# Mutations in a minibinder against FAD assembly factor SdhE

The target is FAD assembly factor SdhE from the Terrabacteria group.

Target sequence: MVEVKFSLSRSEALVLFDWLSRFNETGDPAFADQAEERVLWDIEAFLERQLPEPFDPDYERLLATAREAVRDSTA

Starting binder sequence: SEEYFEIAREIVLIELDKLADEALEALGIKDPRERRRFRSALFRVALQSMREYPNNPEIVIEELREFAEEAQ

Co-folded model of the target and the binder:
Amino acid sequence: MVEVKFSLSRSEALVLFDWLSRFNETGDPAFADQAEERVLWDIEAFLERQLPEPFDPDYERLLATAREAVRDSTA
Amino acid sequence: SEEYFEIAREIVLIELDKLADEALEALGIKDPRERRRFRSALFRVALQSMREYPNNPEIVIEELREFAEEAQ
């Protein structure tokens, strides 16, 4: 079995988790195949267990900080 | 404290998995997509409850248990 690996910074991971949490909740019908939905669901599930921030009472502040760290200067 | 928070988080995650498995079996839910939606819903309860009660995982666990029981 061949694994494909990549790395995200902590801030990138948190931004991605937040987006996936909102996206996957709605079950967006734009998928070309259910396999795409399953992959995104699996990534969300992985991130939510790797990150302590989703459980933190300060979540919104931590997310705002992460977004600022990731955002391009012109965005 | 940060170390207390991490211990509480680990305890909540362990109990969440146990409650989800038990509830899904009791409900007879076999469809993988429906199982995923249930676990996601339970996890969202855990996140919301933990943010409110970061120092009392027993309250968080009780809220998880109530959610899972009401679904049954």

All structures and outcomes here are computed predictions, with no measured affinities behind them.

## Trial 1: R51M

R51M, in binder helix 2, lowers predicted affinity relative to the starting design. The arginine hydrogen-bonds to the backbone of target P54 and lies against target F55, D56, P57 and Y59. Methionine cannot donate that bond, which may be why the variant has no reliably modelled binding position. The starting sequence remains the working design.

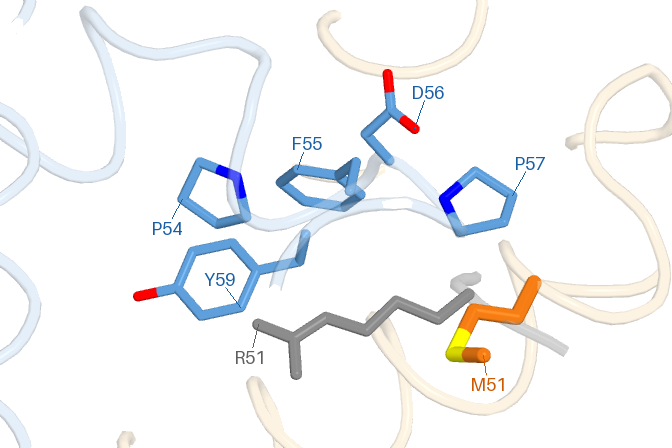
R51M is shown with the old side chain in gray, the new one in orange, and target P54, F55, D56, P57 and Y59 in blue. Throughout, dashed lines are the polar contacts of just the one model drawn; the discussion ignores those that don't recur across predictions.

## Trial 2: L16D

With L16D in helix 1, predicted affinity is lower. The leucine only grazes target R49. Aspartate could in principle pair with that arginine, but the complex is no longer modelled with confidence, and so slight an original contact does not explain the loss.

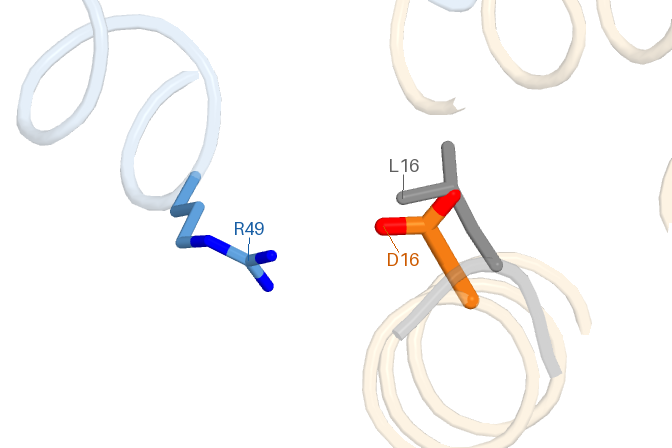
L16D is shown beside target R49.

## Trial 3: L16H

L16H, at the same position, gives much higher predicted affinity and enters the working design. Histidine, like leucine, only brushes target R49, although binder F43 now packs against that residue. The benefit may be indirect, but these small contact changes do not account for its size.

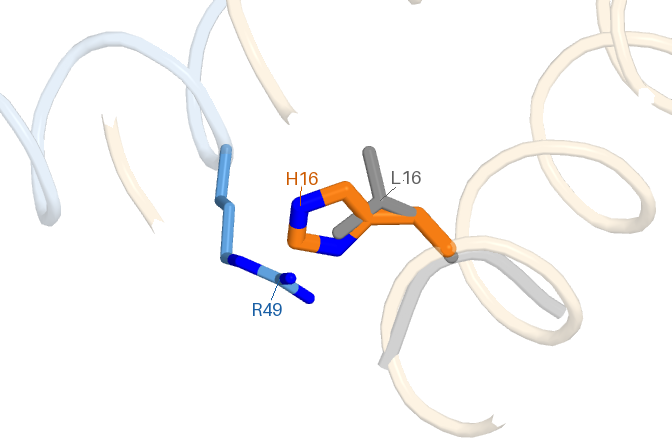
L16H is shown beside target R49.

## Trial 4: R33H, R37Y, F43W and R51M

Combining R33H, R37Y, F43W and R51M in helix 2 makes predicted affinity much lower. Beforehand, binder R33 forms a salt bridge with target E37, both it and binder R37 lean on target W41, and binder F43 meets target E48, R49 and F55. The variant cannot be placed reliably. R51M is unfavorable alone and probably contributes.

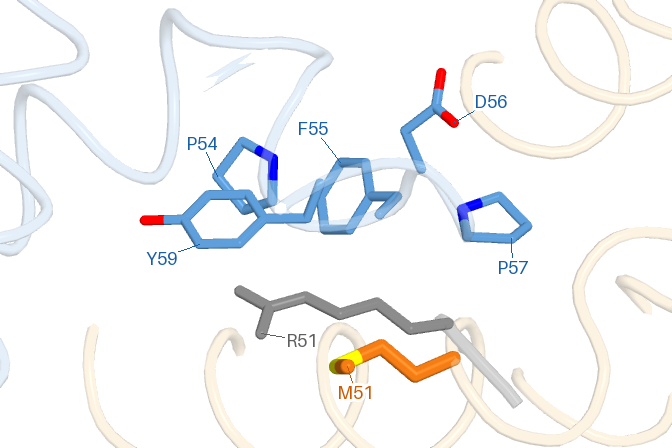
R51M is shown with target P54, F55, D56, P57 and Y59.

## Trial 5: R36G, R37E, F43W and R44K

R36G, R37E, F43W and R44K, all in helix 2, lower predicted affinity sharply. Binder R36 and R44 originally form salt bridges with target D42 and E44, respectively. No dependable complex emerges for the variant. Less positive charge facing an acidic surface, a helix-weakening glycine and a bulkier ring are all possible causes.

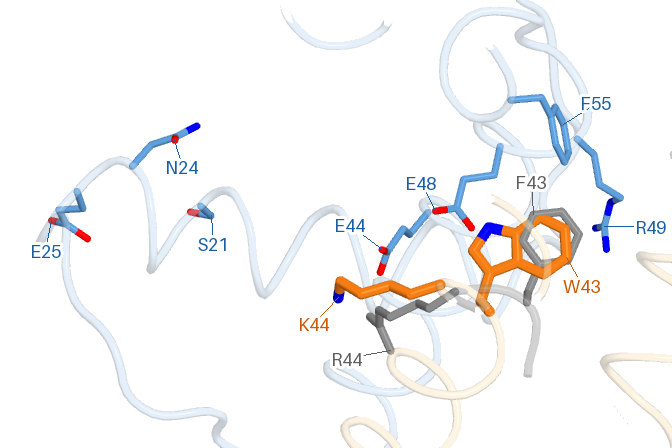
F43W and R44K are shown with target S21, N24, E25, E44, E48, R49 and F55.

## Trial 6: R9S

After R9S in helix 1, predicted affinity is far lower. The arginine donates a hydrogen bond to the backbone of target R49 and rests on target P52 and F55. Serine is probably too short for either role, and the binder's placement becomes uncertain.

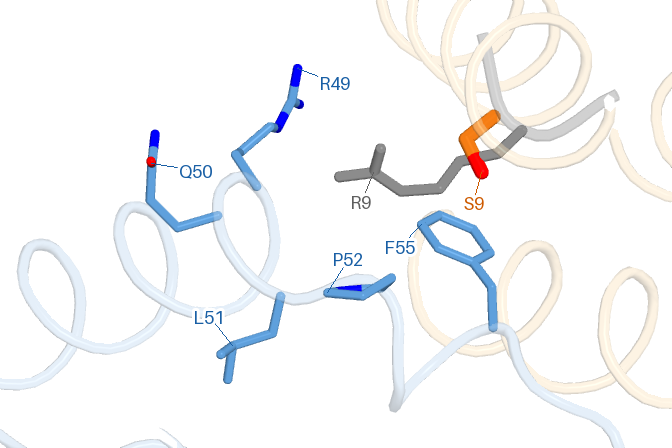
R9S is shown with target R49, Q50, L51, P52 and F55.

## Trial 7: P54I

P54I, in the loop after binder helix 2, leads to much lower predicted affinity. The binder's proline sits against target P57, while the isoleucine variant has no trustworthy bound arrangement. Because proline restricts the backbone, the loss may reflect a change in loop shape as well as in packing.

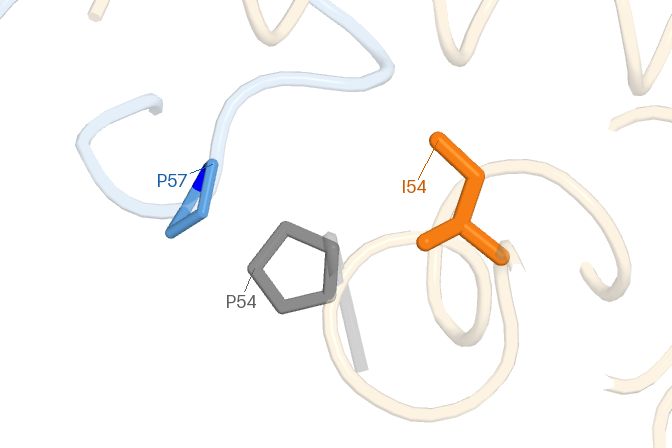
Binder P54I is overlaid on the earlier design's pose, beside target P57.

## Trial 8: R33M and L47S

Together, R33M and L47S in helix 2 give higher predicted affinity, and both are carried forward. Binder M33 packs against target E37, R38 and W41, and binder R37 takes over the salt bridge to target E37. Binder S47 keeps the leucine's contacts with target P54 and F55.

Elsewhere, binder H16 gains a hydrogen bond to target R49 and binder V12 reaches target F55, while binder R36 and F43 stop packing against target R38 and R49, respectively. Neither mutation can be credited alone.

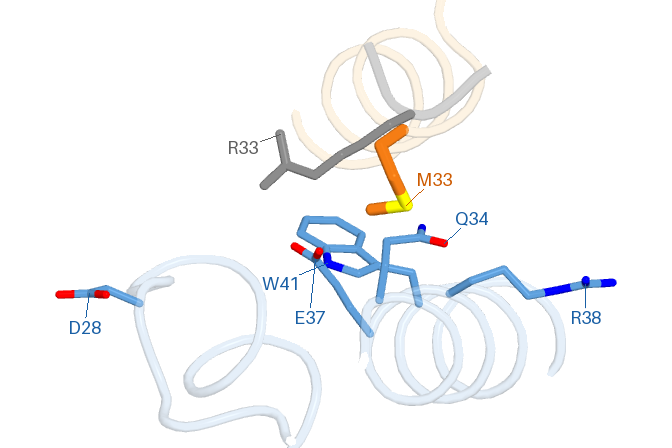
R33M is shown with target D28, Q34, E37, R38 and W41.

## Trial 9: H16K and F43L

H16K in helix 1 and F43L in helix 2 lower predicted affinity. Lysine replaces the hydrogen bond to target R49 with a nearby like charge. Leucine touches target A45 and E48 but lacks the ring's contacts with target F17, P54 and F55. Repulsion, lost aromatic packing or both could be responsible.

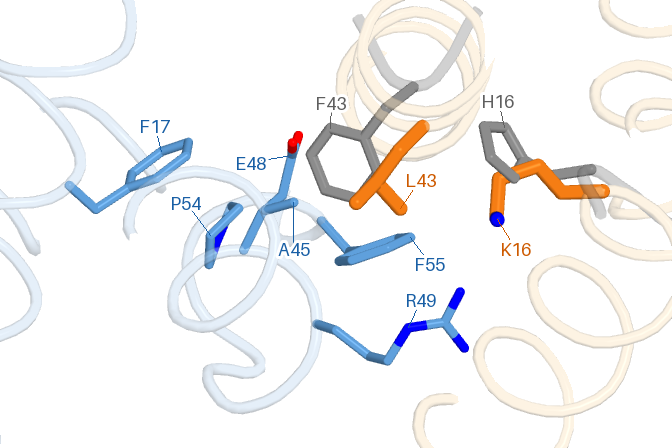
F43L and H16K are shown with target F17, A45, E48, R49, P54 and F55.

## Trial 10: E6R, L24I, S40R and S47T

With E6R and L24I in helix 1 and S40R and S47T in helix 2, predicted affinity is higher, and all four join the working design. Binder S40 touches only target W41. The arginine keeps that contact, packs against target N24 and E44, hydrogen-bonds to the backbone of target S21, and forms salt bridges with target E25 and E44.

Binder T47 still meets target P54 and F55, and binder positions 6 and 24 make no lasting contact. Some interactions disappear, including the bond from binder H16 to target R49. A long, positive side chain suits this acidic patch, so S40R is a plausible contributor, but it is not tested alone.

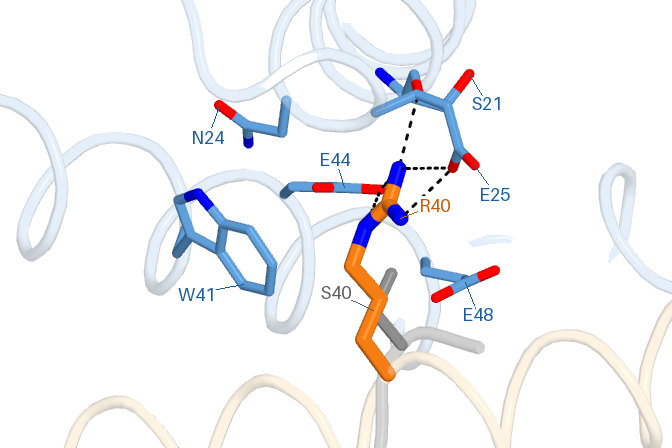
S40R is shown with target S21, N24, E25, W41, E44 and E48.

## Trial 11: R51A

R51A in helix 2 results in lower predicted affinity. Alanine reaches only target P57, giving up the backbone bond to target P54 and the packing against target F55, D56 and Y59. Binder P54 also loses its contact with target P57. Taken with R51M, this suggests that the site needs both arginine's reach and its hydrogen-bonding tip.

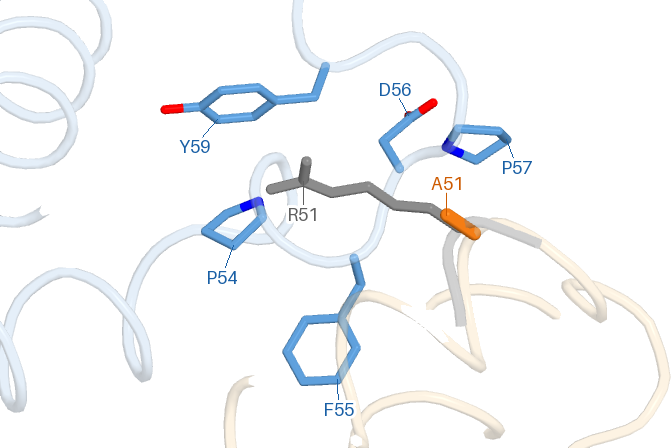
R51A is shown with target P54, F55, D56, P57 and Y59.

## Trial 12: D17E, M33R, R36Y and P57V

For D17E, M33R, R36Y and P57V, spread across the binder's three helices, predicted affinity is much lower. Binder E17 preserves the salt bridge with target R49, binder R33 forms one with target E37, and binder V57 stays off the interface. The tyrosine trades a salt bridge with target D42 for a hydrogen bond to target E44. It also touches target N24, while binder R40 loses its hold on target S21 and N24, so the two side chains may compete.

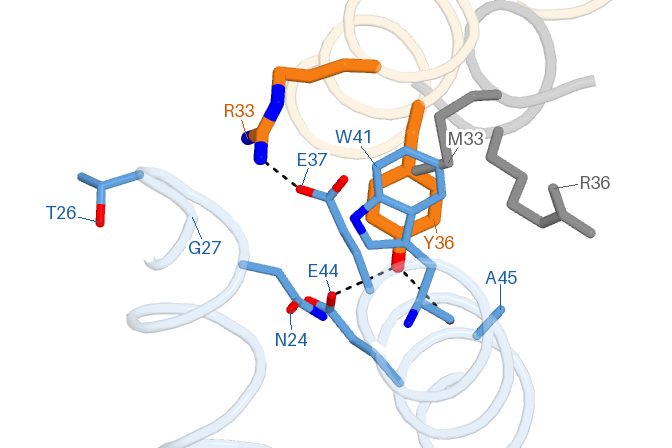
R36Y and M33R are shown with target residues including N24, E37, W41 and E44.

## Trial 13: M33Y

M33Y in helix 2 lowers predicted affinity. Methionine lies against target E37 and W41, whereas tyrosine hydrogen-bonds to the glutamate and loses the tryptophan. The new polar bond apparently does not make up for the lost packing of a flexible, nonpolar chain.

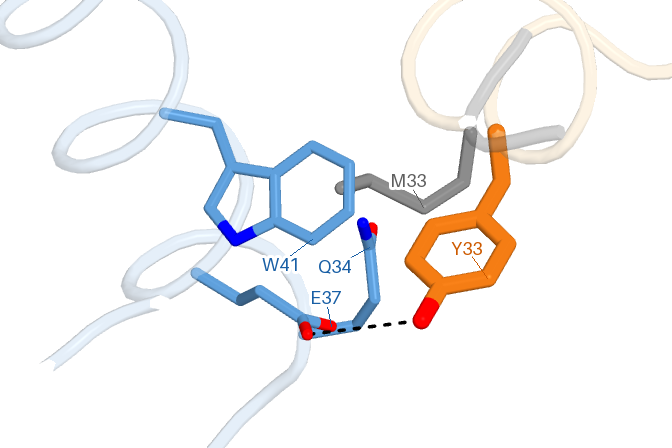
M33Y is shown with target Q34, E37 and W41.

## Trial 14: I14E, M33R, R37K and Y53H

The set I14E, M33R, R37K and Y53H gives far lower predicted affinity. In helix 2, the salt bridge to target E37 shifts from binder position 37 to 33, and both still touch target W41. Binder positions 14 (helix 1) and 53 (loop) have no persistent target contact. The contacts explain little, and an effect on the binder's own fold is possible.

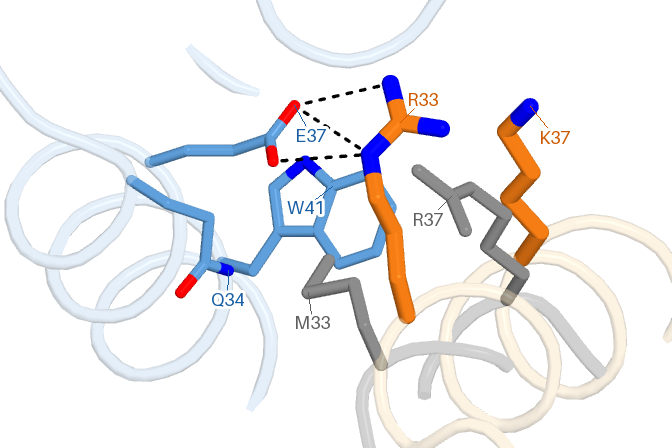
M33R and R37K are shown with target Q34, E37 and W41.

## Trial 15: V12I and L13I

V12I and L13I in helix 1 leave predicted affinity essentially unchanged and are not kept. Binder position 12 still skims target F55, and position 13 still packs against it. This side of the ring appears to tolerate similar aliphatic side chains.

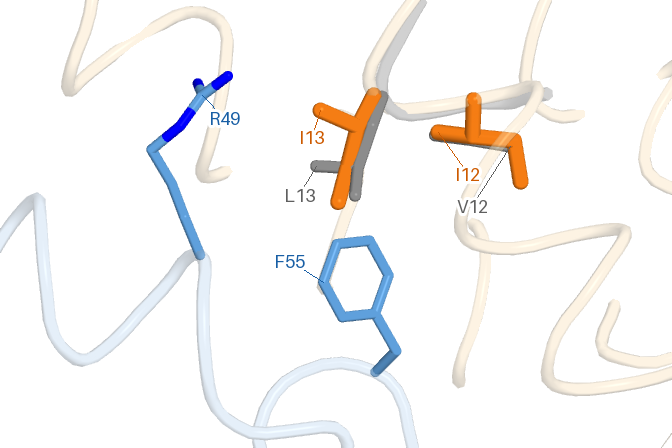
L13I and V12I are shown with target R49 and F55.

## Trial 16: R9L, A46M, M50N and R51Q

When R9L in helix 1 accompanies A46M, M50N and R51Q in helix 2, predicted affinity is much lower. All four original residues border target F55, the alanine only marginally, and the arginines also bond to the target backbone. The variant has no well-defined binding mode, plausibly because the surroundings of that ring are disrupted.

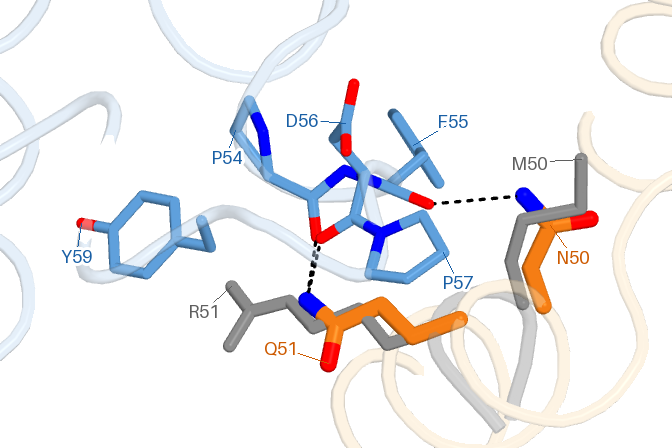
R51Q and M50N are shown with target P54, F55, D56, P57 and Y59.

## Trial 17: R9N, L13I, R36D and R44Y

R9N and L13I in helix 1, with R36D and R44Y in helix 2, greatly lower predicted affinity. Binder N9 and I13 still touch target F55, but the backbone bond to target R49 is gone. Binder D36 pairs with target R38 yet sits near the like charge of target D42. Binder Y44 makes no stable contact, forfeiting the salt bridges to target E25 and E44. Any of these losses may contribute.

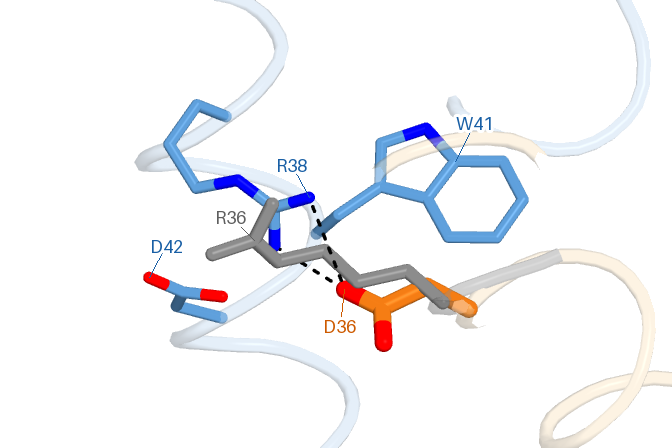
R36D is shown with target R38, W41 and D42.

## Trial 18: N55D

With N55D in the binder loop, predicted affinity is about the same, and the mutation is not adopted. Neither side chain engages the target steadily, which fits the neutral result.

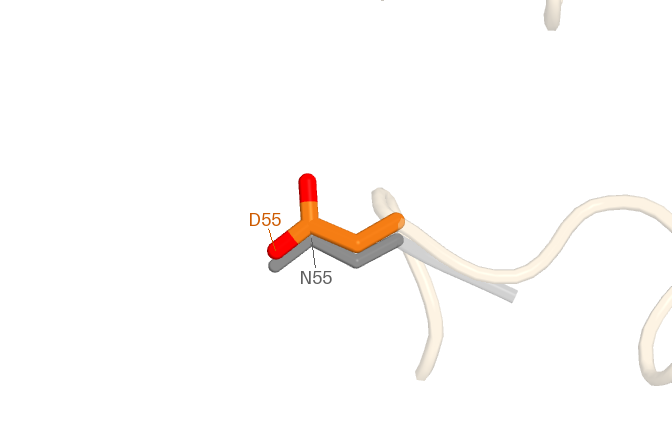
N55D is shown with no target residue near enough to draw.

## The final design and what the target favors

The best design carries E6R, L16H, L24I, R33M, S40R and L47T, and its predicted affinity is much higher than that of the starting design. Its interface is modelled with confidence.

Final binder sequence: SEEYFRIAREIVLIEHDKLADEAIEALGIKDPMERRRFRRALFRVATQSMREYPNNPEIVIEELREFAEEAQ

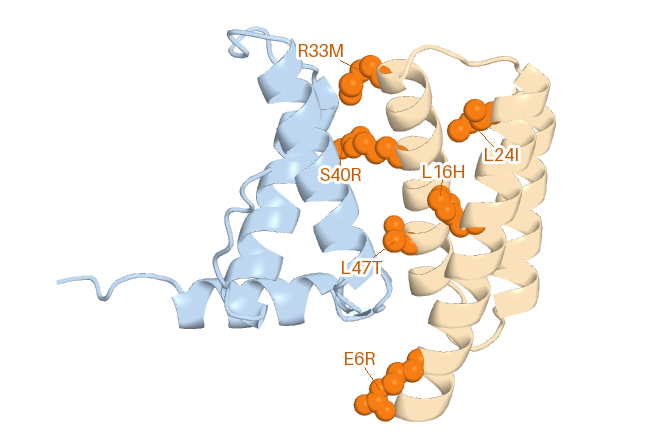
The final complex is shown with the target in pale blue, the binder in pale orange and the mutated side chains as orange spheres.

The predictions favor a largely nonpolar enclosure around target F55, supplied by binder F5, L13, F43, T47 and M50. They also favor arginines at binder positions 9 and 51, which pack against that ring while bonding to the target backbone, and proline at binder position 54 against target P57. Single mutations support these last three choices. Near target R49, histidine is the best residue tried at binder position 16, and binder D17 supplies a salt bridge.

Around target W41 and its acidic neighbors E25, E37, D42 and E44, the predictions favor arginines at binder positions 36, 37, 40 and 44, with a flexible methionine at 33. Most of this evidence comes from combined mutations, so the individual contributions are less certain.

The predictions argue against shortening or neutralizing the backbone-binding arginines, replacing the loop proline, or stripping positive charge from binder positions 36 to 44. Aspartate at binder position 16 and tyrosine at 33 are also disfavored, as, more tentatively, are lysine at 16 and replacements for binder F43.